# Tuning a nanobody against a staphylococcal DUF5067 protein

The target is a DUF5067 domain-containing protein from Staphylococcus: MKKGIVLIMMSLLLVACGNSEDKGKEKAEKPTKENTTETLKLSDAEQYKPEGEFKGKHYETKKFKVDFQKMSRVEMTGFDNKKFQAIVIGYEVTNKSDEKISAIDAWIKGFNIYQEVDGKAKELEVTPLLDDSHKSEYDMLSDKKIKKGGKYKAMILFKLENTSDPIIIEGTNENHESLGKQKFKLEAFNDGKF

The starting nanobody, numbered sequentially along its chain: EVQLVESGGGLVQPGGSLRLSCAASGRTSSIYVMAWFRQAPGQEREFVAGINLLQGSTLYADSVRGRFTNSRDNSKNTLYLQMNSLRAEDTAVYYCAAVLLGDGSGTNNPKDMLYWGQGTLVTVSS

Structure prediction before any mutation:
Amino acid sequence: MKKGIVLIMMSLLLVACGNSEDKGKEKAEKPTKENTTETLKLSDAEQYKPEGEFKGKHYETKKFKVDFQKMSRVEMTGFDNKKFQAIVIGYEVTNKSDEKISAIDAWIKGFNIYQEVDGKAKELEVTPLLDDSHKSEYDMLSDKKIKKGGKYKAMILFKLENTSDPIIIEGTNENHESLGKQKFKLEAFNDGKF
Amino acid sequence: EVQLVESGGGLVQPGGSLRLSCAASGRTSSIYVMAWFRQAPGQEREFVAGINLLQGSTLYADSVRGRFTNSRDNSKNTLYLQMNSLRAEDTAVYYCAAVLLGDGSGTNNPKDMLYWGQGTLVTVSS
């Protein structure tokens, strides 16, 4: 939607800088006078931090928390009757806001998930559980709305691109800003049946 | 629960085109996959085309790739299958299918999450 516009605006900002180099204000050579300018400059560059955090298996913004509680690997049969490998993530969502969200809403708003293939991150596809029915404390792909202060356990499945490369999960906040990436070796998906 | 009603089937000559529709009603906001399957006489039901509504990705069976196109109404309640360059082997009953998000019951049974329409017949014949 706005990718090209953002790139254009970044370029235009750089071009405008060269025109107003008015008379380099050299007067601030003295340490006391330059402290204010240098402080503001360093402060601007170092202090920006996206709202929220994602570390290990914990994600939290002011709107909601997500905790990954169980991670497994399963073999599945697809619509085309071909077998494939998938991972399953059991997670708990805590809604901290007045907006009612579901566990699947929280996943979509909070995460991107990839596998590294040929040096590139490939986004993994959500897949339904098409095999045997299960009773579980984790509801598959739940759209049940969670009230403020409520908690809900869900599971989500992703089709693997291969059985050797690690999983990369990126956290994102409501403004689509990255909260960092967590890398999981496929060995970490060993918590058994859901 | 969701109800799926296919339409647009009919008789068409080889090389012709048809557009199938699948109208969904009921718990439609919970649908995250919609797909077309087909079943020819004496054959097992086979996958034709699908769309993952959470991610926008599409998948086509090899036998129809390049000839068939999935699309959706902006309302998200209707799935279309545009079928071009039709061949005799495309003759089948075409079924719409939907996979729904879980309803919070704690039961992860695919049969409770996978819904089928009643089908629409496509006949490709001179």

All structures and outcomes here come from computer predictions, with nothing measured in the lab.

1. What happens with L54→T + Q55→M + N108→K? In the binder's CDR2, L54 rests against target V126, and Q55 hydrogen-bonds to the backbone of target L124 and V126. In CDR3, N108 bonds to the target backbone at H134, Y138 and M140. Predicted binding is much weaker, with no reliable pose. Two contact patches are disturbed together, so no single substitution can be blamed.

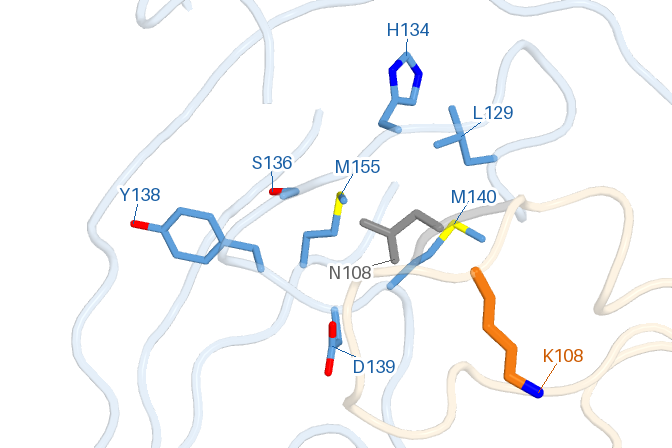
N108→K overlaid on the starting pose near target H134, Y138 and M140, with the old side chain gray, the new one orange and target residues blue. The close-ups each come from a single predicted structure, whose polar contacts are dashed; only those that persist from model to model count as bonds in the text.

2. How does N108→P fare alone? Besides its hydrogen bonds, N108 nestles against target D139, M140 and M155. The substitution is predicted to destabilize the complex greatly, and no convincing placement emerges. Proline has no backbone NH and restricts the chain's angles, which may keep CDR3 from following the target's loop.

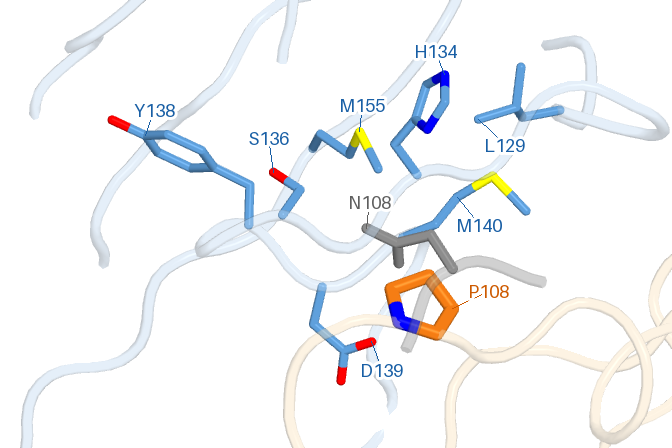
N108→P beside target H134, Y138, D139 and M140.

3. What does G106→N do? This CDR3 glycine hydrogen-bonds through its backbone to target D139. The variant is essentially level with the start by the score and is not kept. The pose shifts, and the asparagine retains that bond, leans on D139 and reaches the backbone of target S136. These added contacts do not explain the flat result.

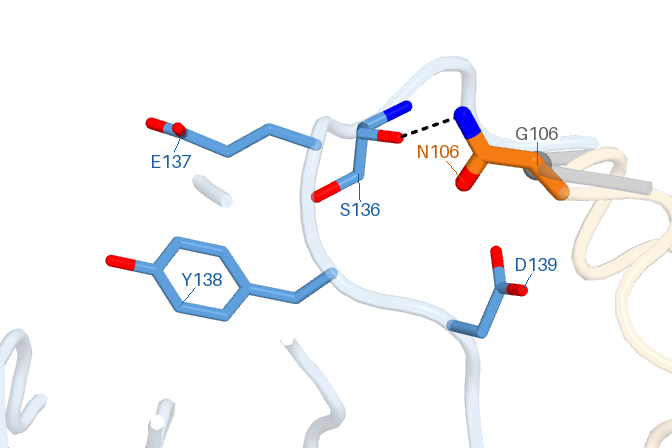
G106→N with target residues S136 through D139.

4. What about S57→A + L101→N + G106→A? S57 in CDR2 only grazes target E125, and G106 has its backbone bond to target D139. L101 in CDR3 lies against target I104, L141 and D143. The set is computed to be highly unfavorable and yields no dependable pose. Putting a polar amide against isoleucine and leucine is a plausible cause, although L101→N is not tested alone.

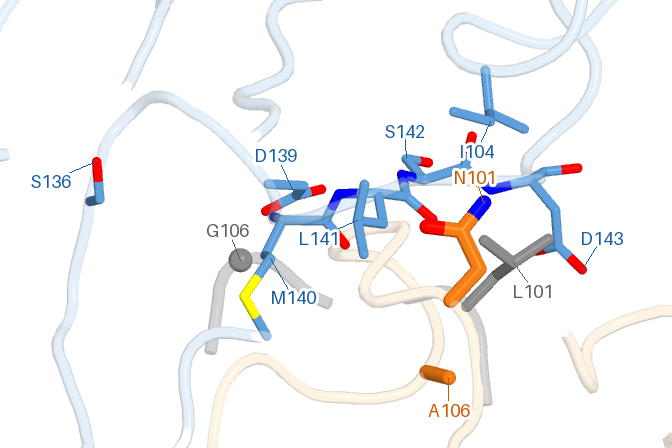
L101→N and G106→A overlaid on the starting pose near target I104, D139, L141 and D143.

5. How does N108→L compare? The starting asparagine sits by target M140 and M155 while bonding to the nearby target backbone. Leucine is predicted to weaken binding sharply, leaving the binder's position uncertain. The methionines might seem to invite a hydrophobic partner, but a bulkier, nonpolar side chain probably fits poorly among the backbone's polar groups.

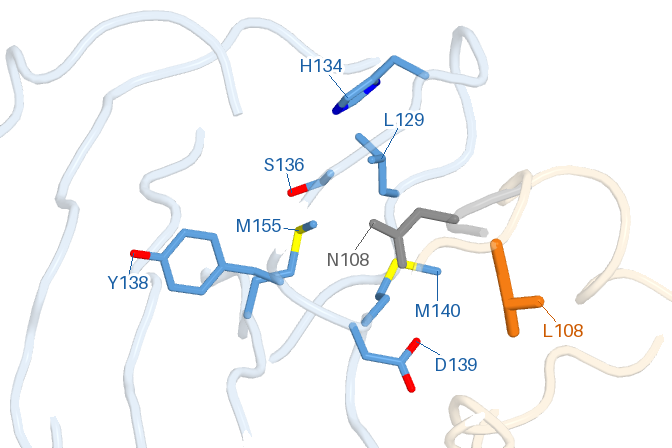
N108→L near target Y138, D139, M140 and M155.

6. What comes of N52→S + V99→Y + G106→N? N52 in CDR2 bonds to the backbone of target V126. In CDR3, V99 touches target P128 and G106 bonds to target D139. The combination is predicted to stabilize the complex and becomes the running best. Y99 spans target P128 and M140 and hydrogen-bonds to the backbone of L129. Binder N106 reaches the target backbone at S136, while S52 makes no lasting contact. Tyrosine, with a broad ring and a polar tip, is the likeliest contributor, since G106→N alone changed little, but it is not isolated.

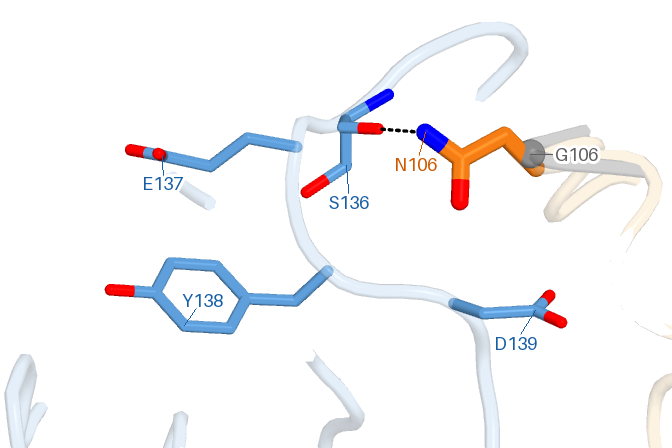
G106→N alongside target S136, E137, Y138 and D139.

7. Where does Y32→L + S52→N + G102→S lead? Y32 in CDR1 covers target P128 and L141, S52 has no regular partner, and G102 in CDR3 uses its backbone to bond with target L141, S142 and D143. Predicted binding is stronger, making this the new running best. L32 keeps only the P128 contact, and the restored N52 regains the target backbone at V126. S102 bonds to target D139 while still pairing backbone to backbone with that loop. The added hydrogen bonds may account for the gain, though the substitutions share the credit.

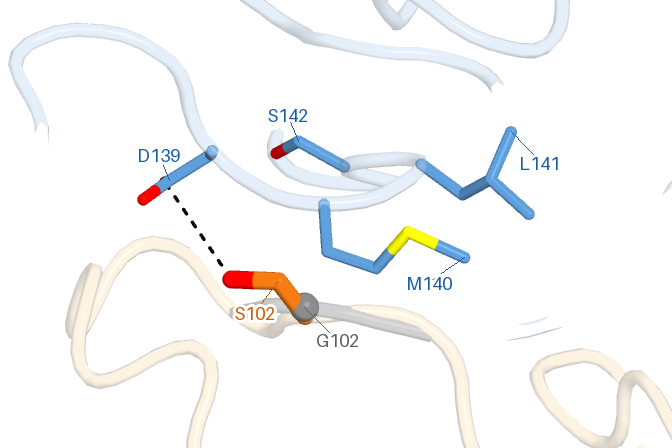
G102→S next to target D139, M140, L141 and S142.

8. How does CDR3 respond to G104→S + N106→G + N108→P? Binder G104 skims target D139, S142, K144 and Y152. N106 bonds to target S136 and D139, and N108 to the target backbone at Y138 and M140. The variant is far inferior by the score. S104 gains a backbone bond to target Y152, but the bonds to S136, Y138 and M140 disappear, as does the one from binder S102 to target D139. Proline, already costly alone, probably distorts the loop.

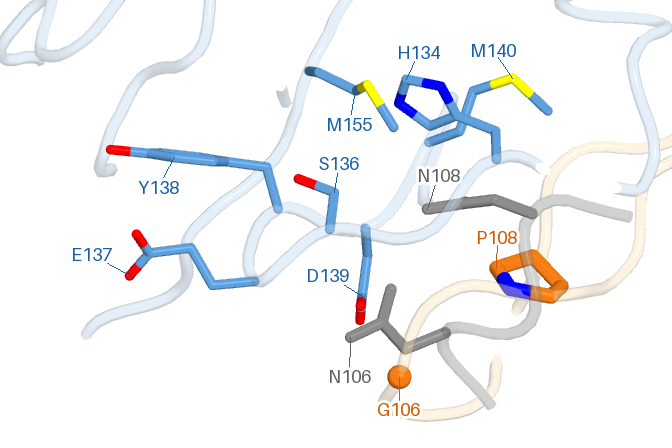
N108→P and N106→G near target S136, Y138, D139 and M140.

9. What is the effect of L59→F + S102→K + N108→G? L59 in CDR2 brushes target D80, S102 bonds to target D139 and the backbone beyond it, and N108 bonds to the target backbone at Y138 and M140. Together the substitutions are computed to be unfavorable. F59 meets target F79 and K102 forms a salt bridge with target D139, but G108 hardly reaches target M140, and binder N106 loses its bond to D139. The long lysine may unsettle the loop, though this variant cannot separate the effects.

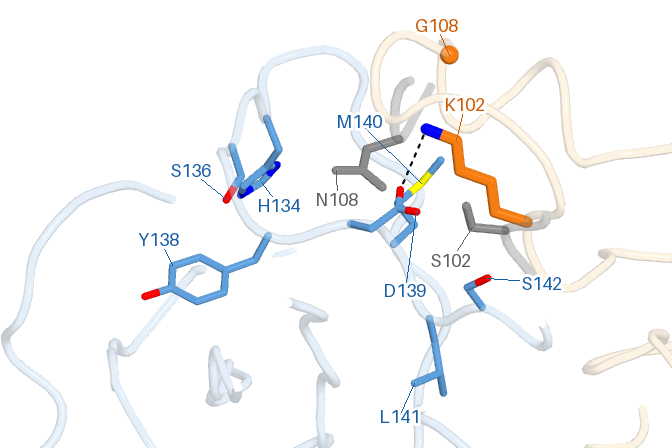
S102→K and N108→G around target D139, M140, L141 and S142.

10. What follows from L32→F + L54→I + T58→K? L32 touches target P128, L54 touches target V126, and T58 in CDR2 has no consistent contact. Predicted binding is about unchanged, so the running best stands. F32 spreads over target V126, T127, P128 and L141, I54 adds target I104, and K58 finds no steady partner. The wider hydrophobic contact brings no net benefit, for reasons the contacts do not reveal.

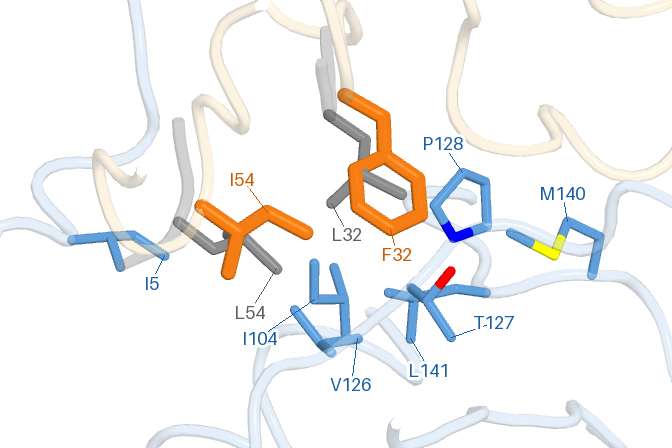
L32→F and L54→I with target I104, V126, P128 and L141.

11. How does L54→I + Q55→V + L101→R turn out? L54 and Q55 both lie on target V126, with Q55 also bonding to the target backbone there and at L124. L101 sits against target L141 and D143. The trio is predicted to destabilize the complex severely, and no trustworthy pose results. I54 was tolerated in the previous variant, so suspicion falls on the others: valine cannot make glutamine's side-chain hydrogen bonds, and arginine brings charge and bulk to a partly hydrophobic site.

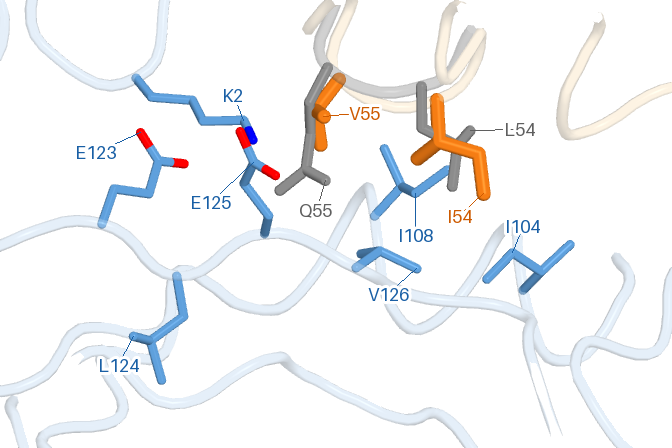
Q55→V and L54→I near target L124, E125 and V126.

12. What do L32→G + D103→E + G104→A produce? L32 rests on target P128. In CDR3, D103 and G104 make only glancing contact around target D143 and K144. Predicted binding is far weaker, and the binder has no well-defined placement. Glycine at 32 removes the side chain that covered the proline, and the other substitutions could alter the shape of CDR3. Either might be responsible.

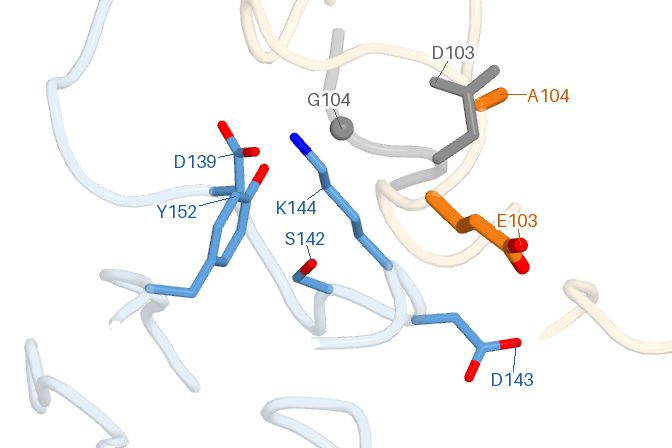
D103→E and G104→A near target S142, D143, K144 and Y152.

13. What happens under S30→P + L101→I + N108→Y? S30 in CDR1 hydrogen-bonds to target D143, L101 lies against target L141 and D143, and N108 bonds to the target backbone at Y138 and M140. By the score, the variant is greatly inferior. The pose moves and none of the new residues holds a stable contact. The salt bridges from binder R27 to target D143 and from binder D62 to target K82 also vanish. Tyrosine may be too large for position 108, and losing the serine hydroxyl could add to the cost.

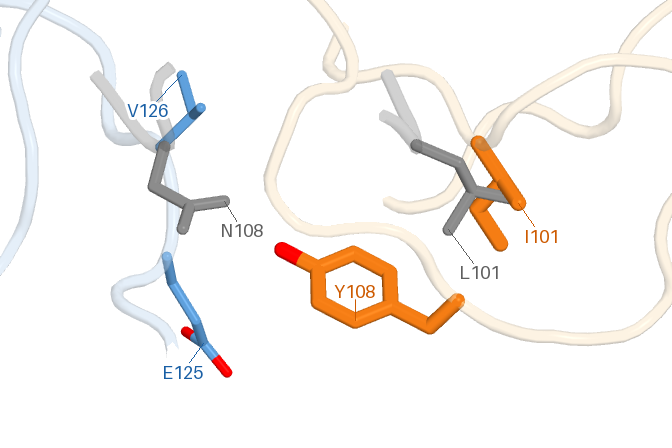
N108→Y and L101→I, with the two binders superimposed and target E125 and V126 drawn.

14. What does N108→G do by itself? In the running best, N108 lies against target M140 and bonds to the backbone there and at Y138. The substitution is predicted to strengthen binding and is carried forward. G108 gives up those contacts and bonds through its backbone to target S133. Binder L101 picks up target I104 and S142, and binder P110 picks up target D132. Glycine's small size and flexibility probably let the loop seat better. This also suggests that the setback in variant 9 involved L59→F or S102→K.

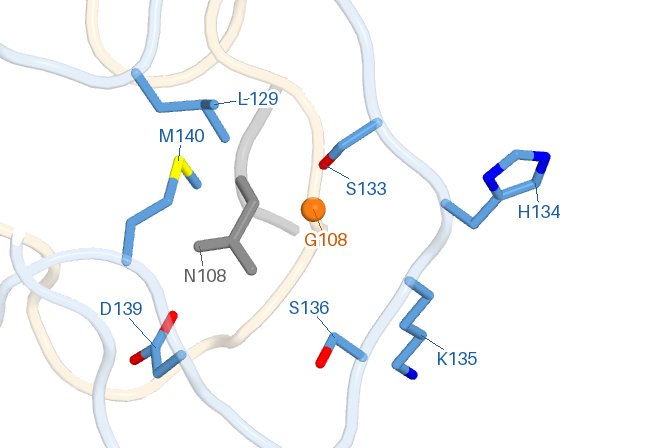
N108→G near target S133, H134, D139 and M140.

15. And S102→T + D103→S + G108→R? S102 bonds to target D139 and along L141 to D143, D103 lightly touches target S142 to K144, and G108 bonds to target S133. The variant is computed to be strongly unfavorable and is dropped. R108 reaches target H134, K135 and S136, but T102 loses the serine's hydrogen bonds and S103 remains peripheral. Binder L101 also loses target I104 and S142. Extra bulk at 102, 108 or both likely pushes the loop out of place.

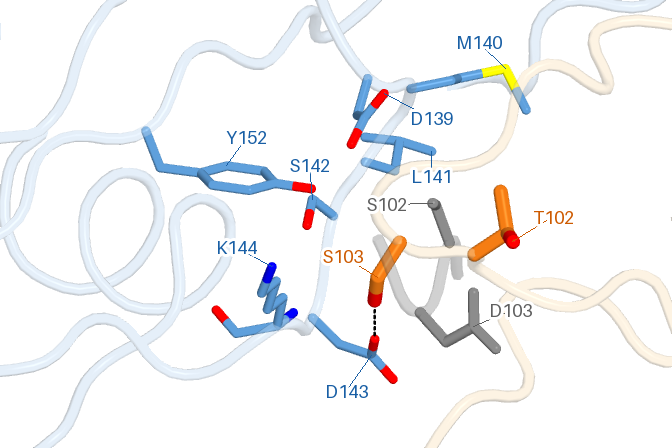
S102→T and D103→S beside target D139, S142, D143 and K144.

The overall best is variant 14, which carries Y32→L + V99→Y + G102→S + G106→N + N108→G. It has a confidently modelled interface, and its predicted binding is much stronger than the start's: EVQLVESGGGLVQPGGSLRLSCAASGRTSSILVMAWFRQAPGQEREFVAGINLLQGSTLYADSVRGRFTNSRDNSKNTLYLQMNSLRAEDTAVYYCAAYLLSDGSNTGNPKDMLYWGQGTLVTVSS

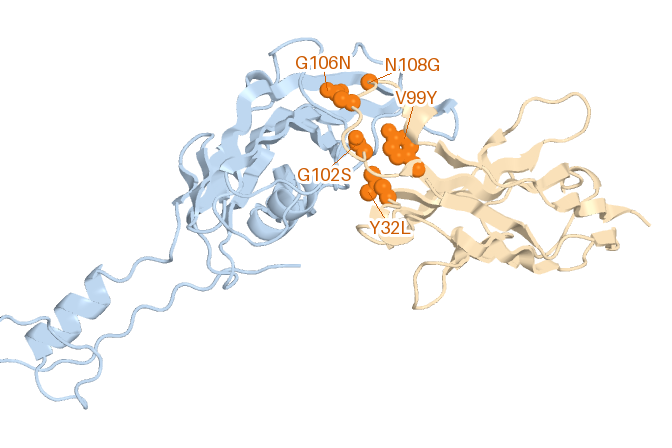
The whole final complex, with the target pale blue, the binder pale orange and the side chains that differ from the start as orange spheres.

What does this target want from a binder? The predictions favor a CDR3 that closely follows the target loop from P128 to D143. That means tyrosine at 99 over target P128 and L129, leucine at 101 against target I104 and L141, and a small serine at 102 bonding to target D139 and the backbone beyond it. The clearest single preference is glycine at 108, while position 106 accepts glycine or asparagine.

Around this core, the modelled interface uses binder R27 and S30 to hold target D143, and the amides of N52 and Q55 to bond to the target backbone around V126. Hydrophobic side chains at 32 and 54 cover target P128 and V126. From the framework, F37 and F47 meet target F79, and D62 pairs with target K82.

The predictions argue most directly against proline or leucine at 108, and larger residues there also appear only in poor variants. Replacing Q55 or L101, enlarging S102 and stripping position 32 to glycine all look risky, though each was tried only alongside other substitutions. Extra contacts alone are no guarantee of stronger predicted binding.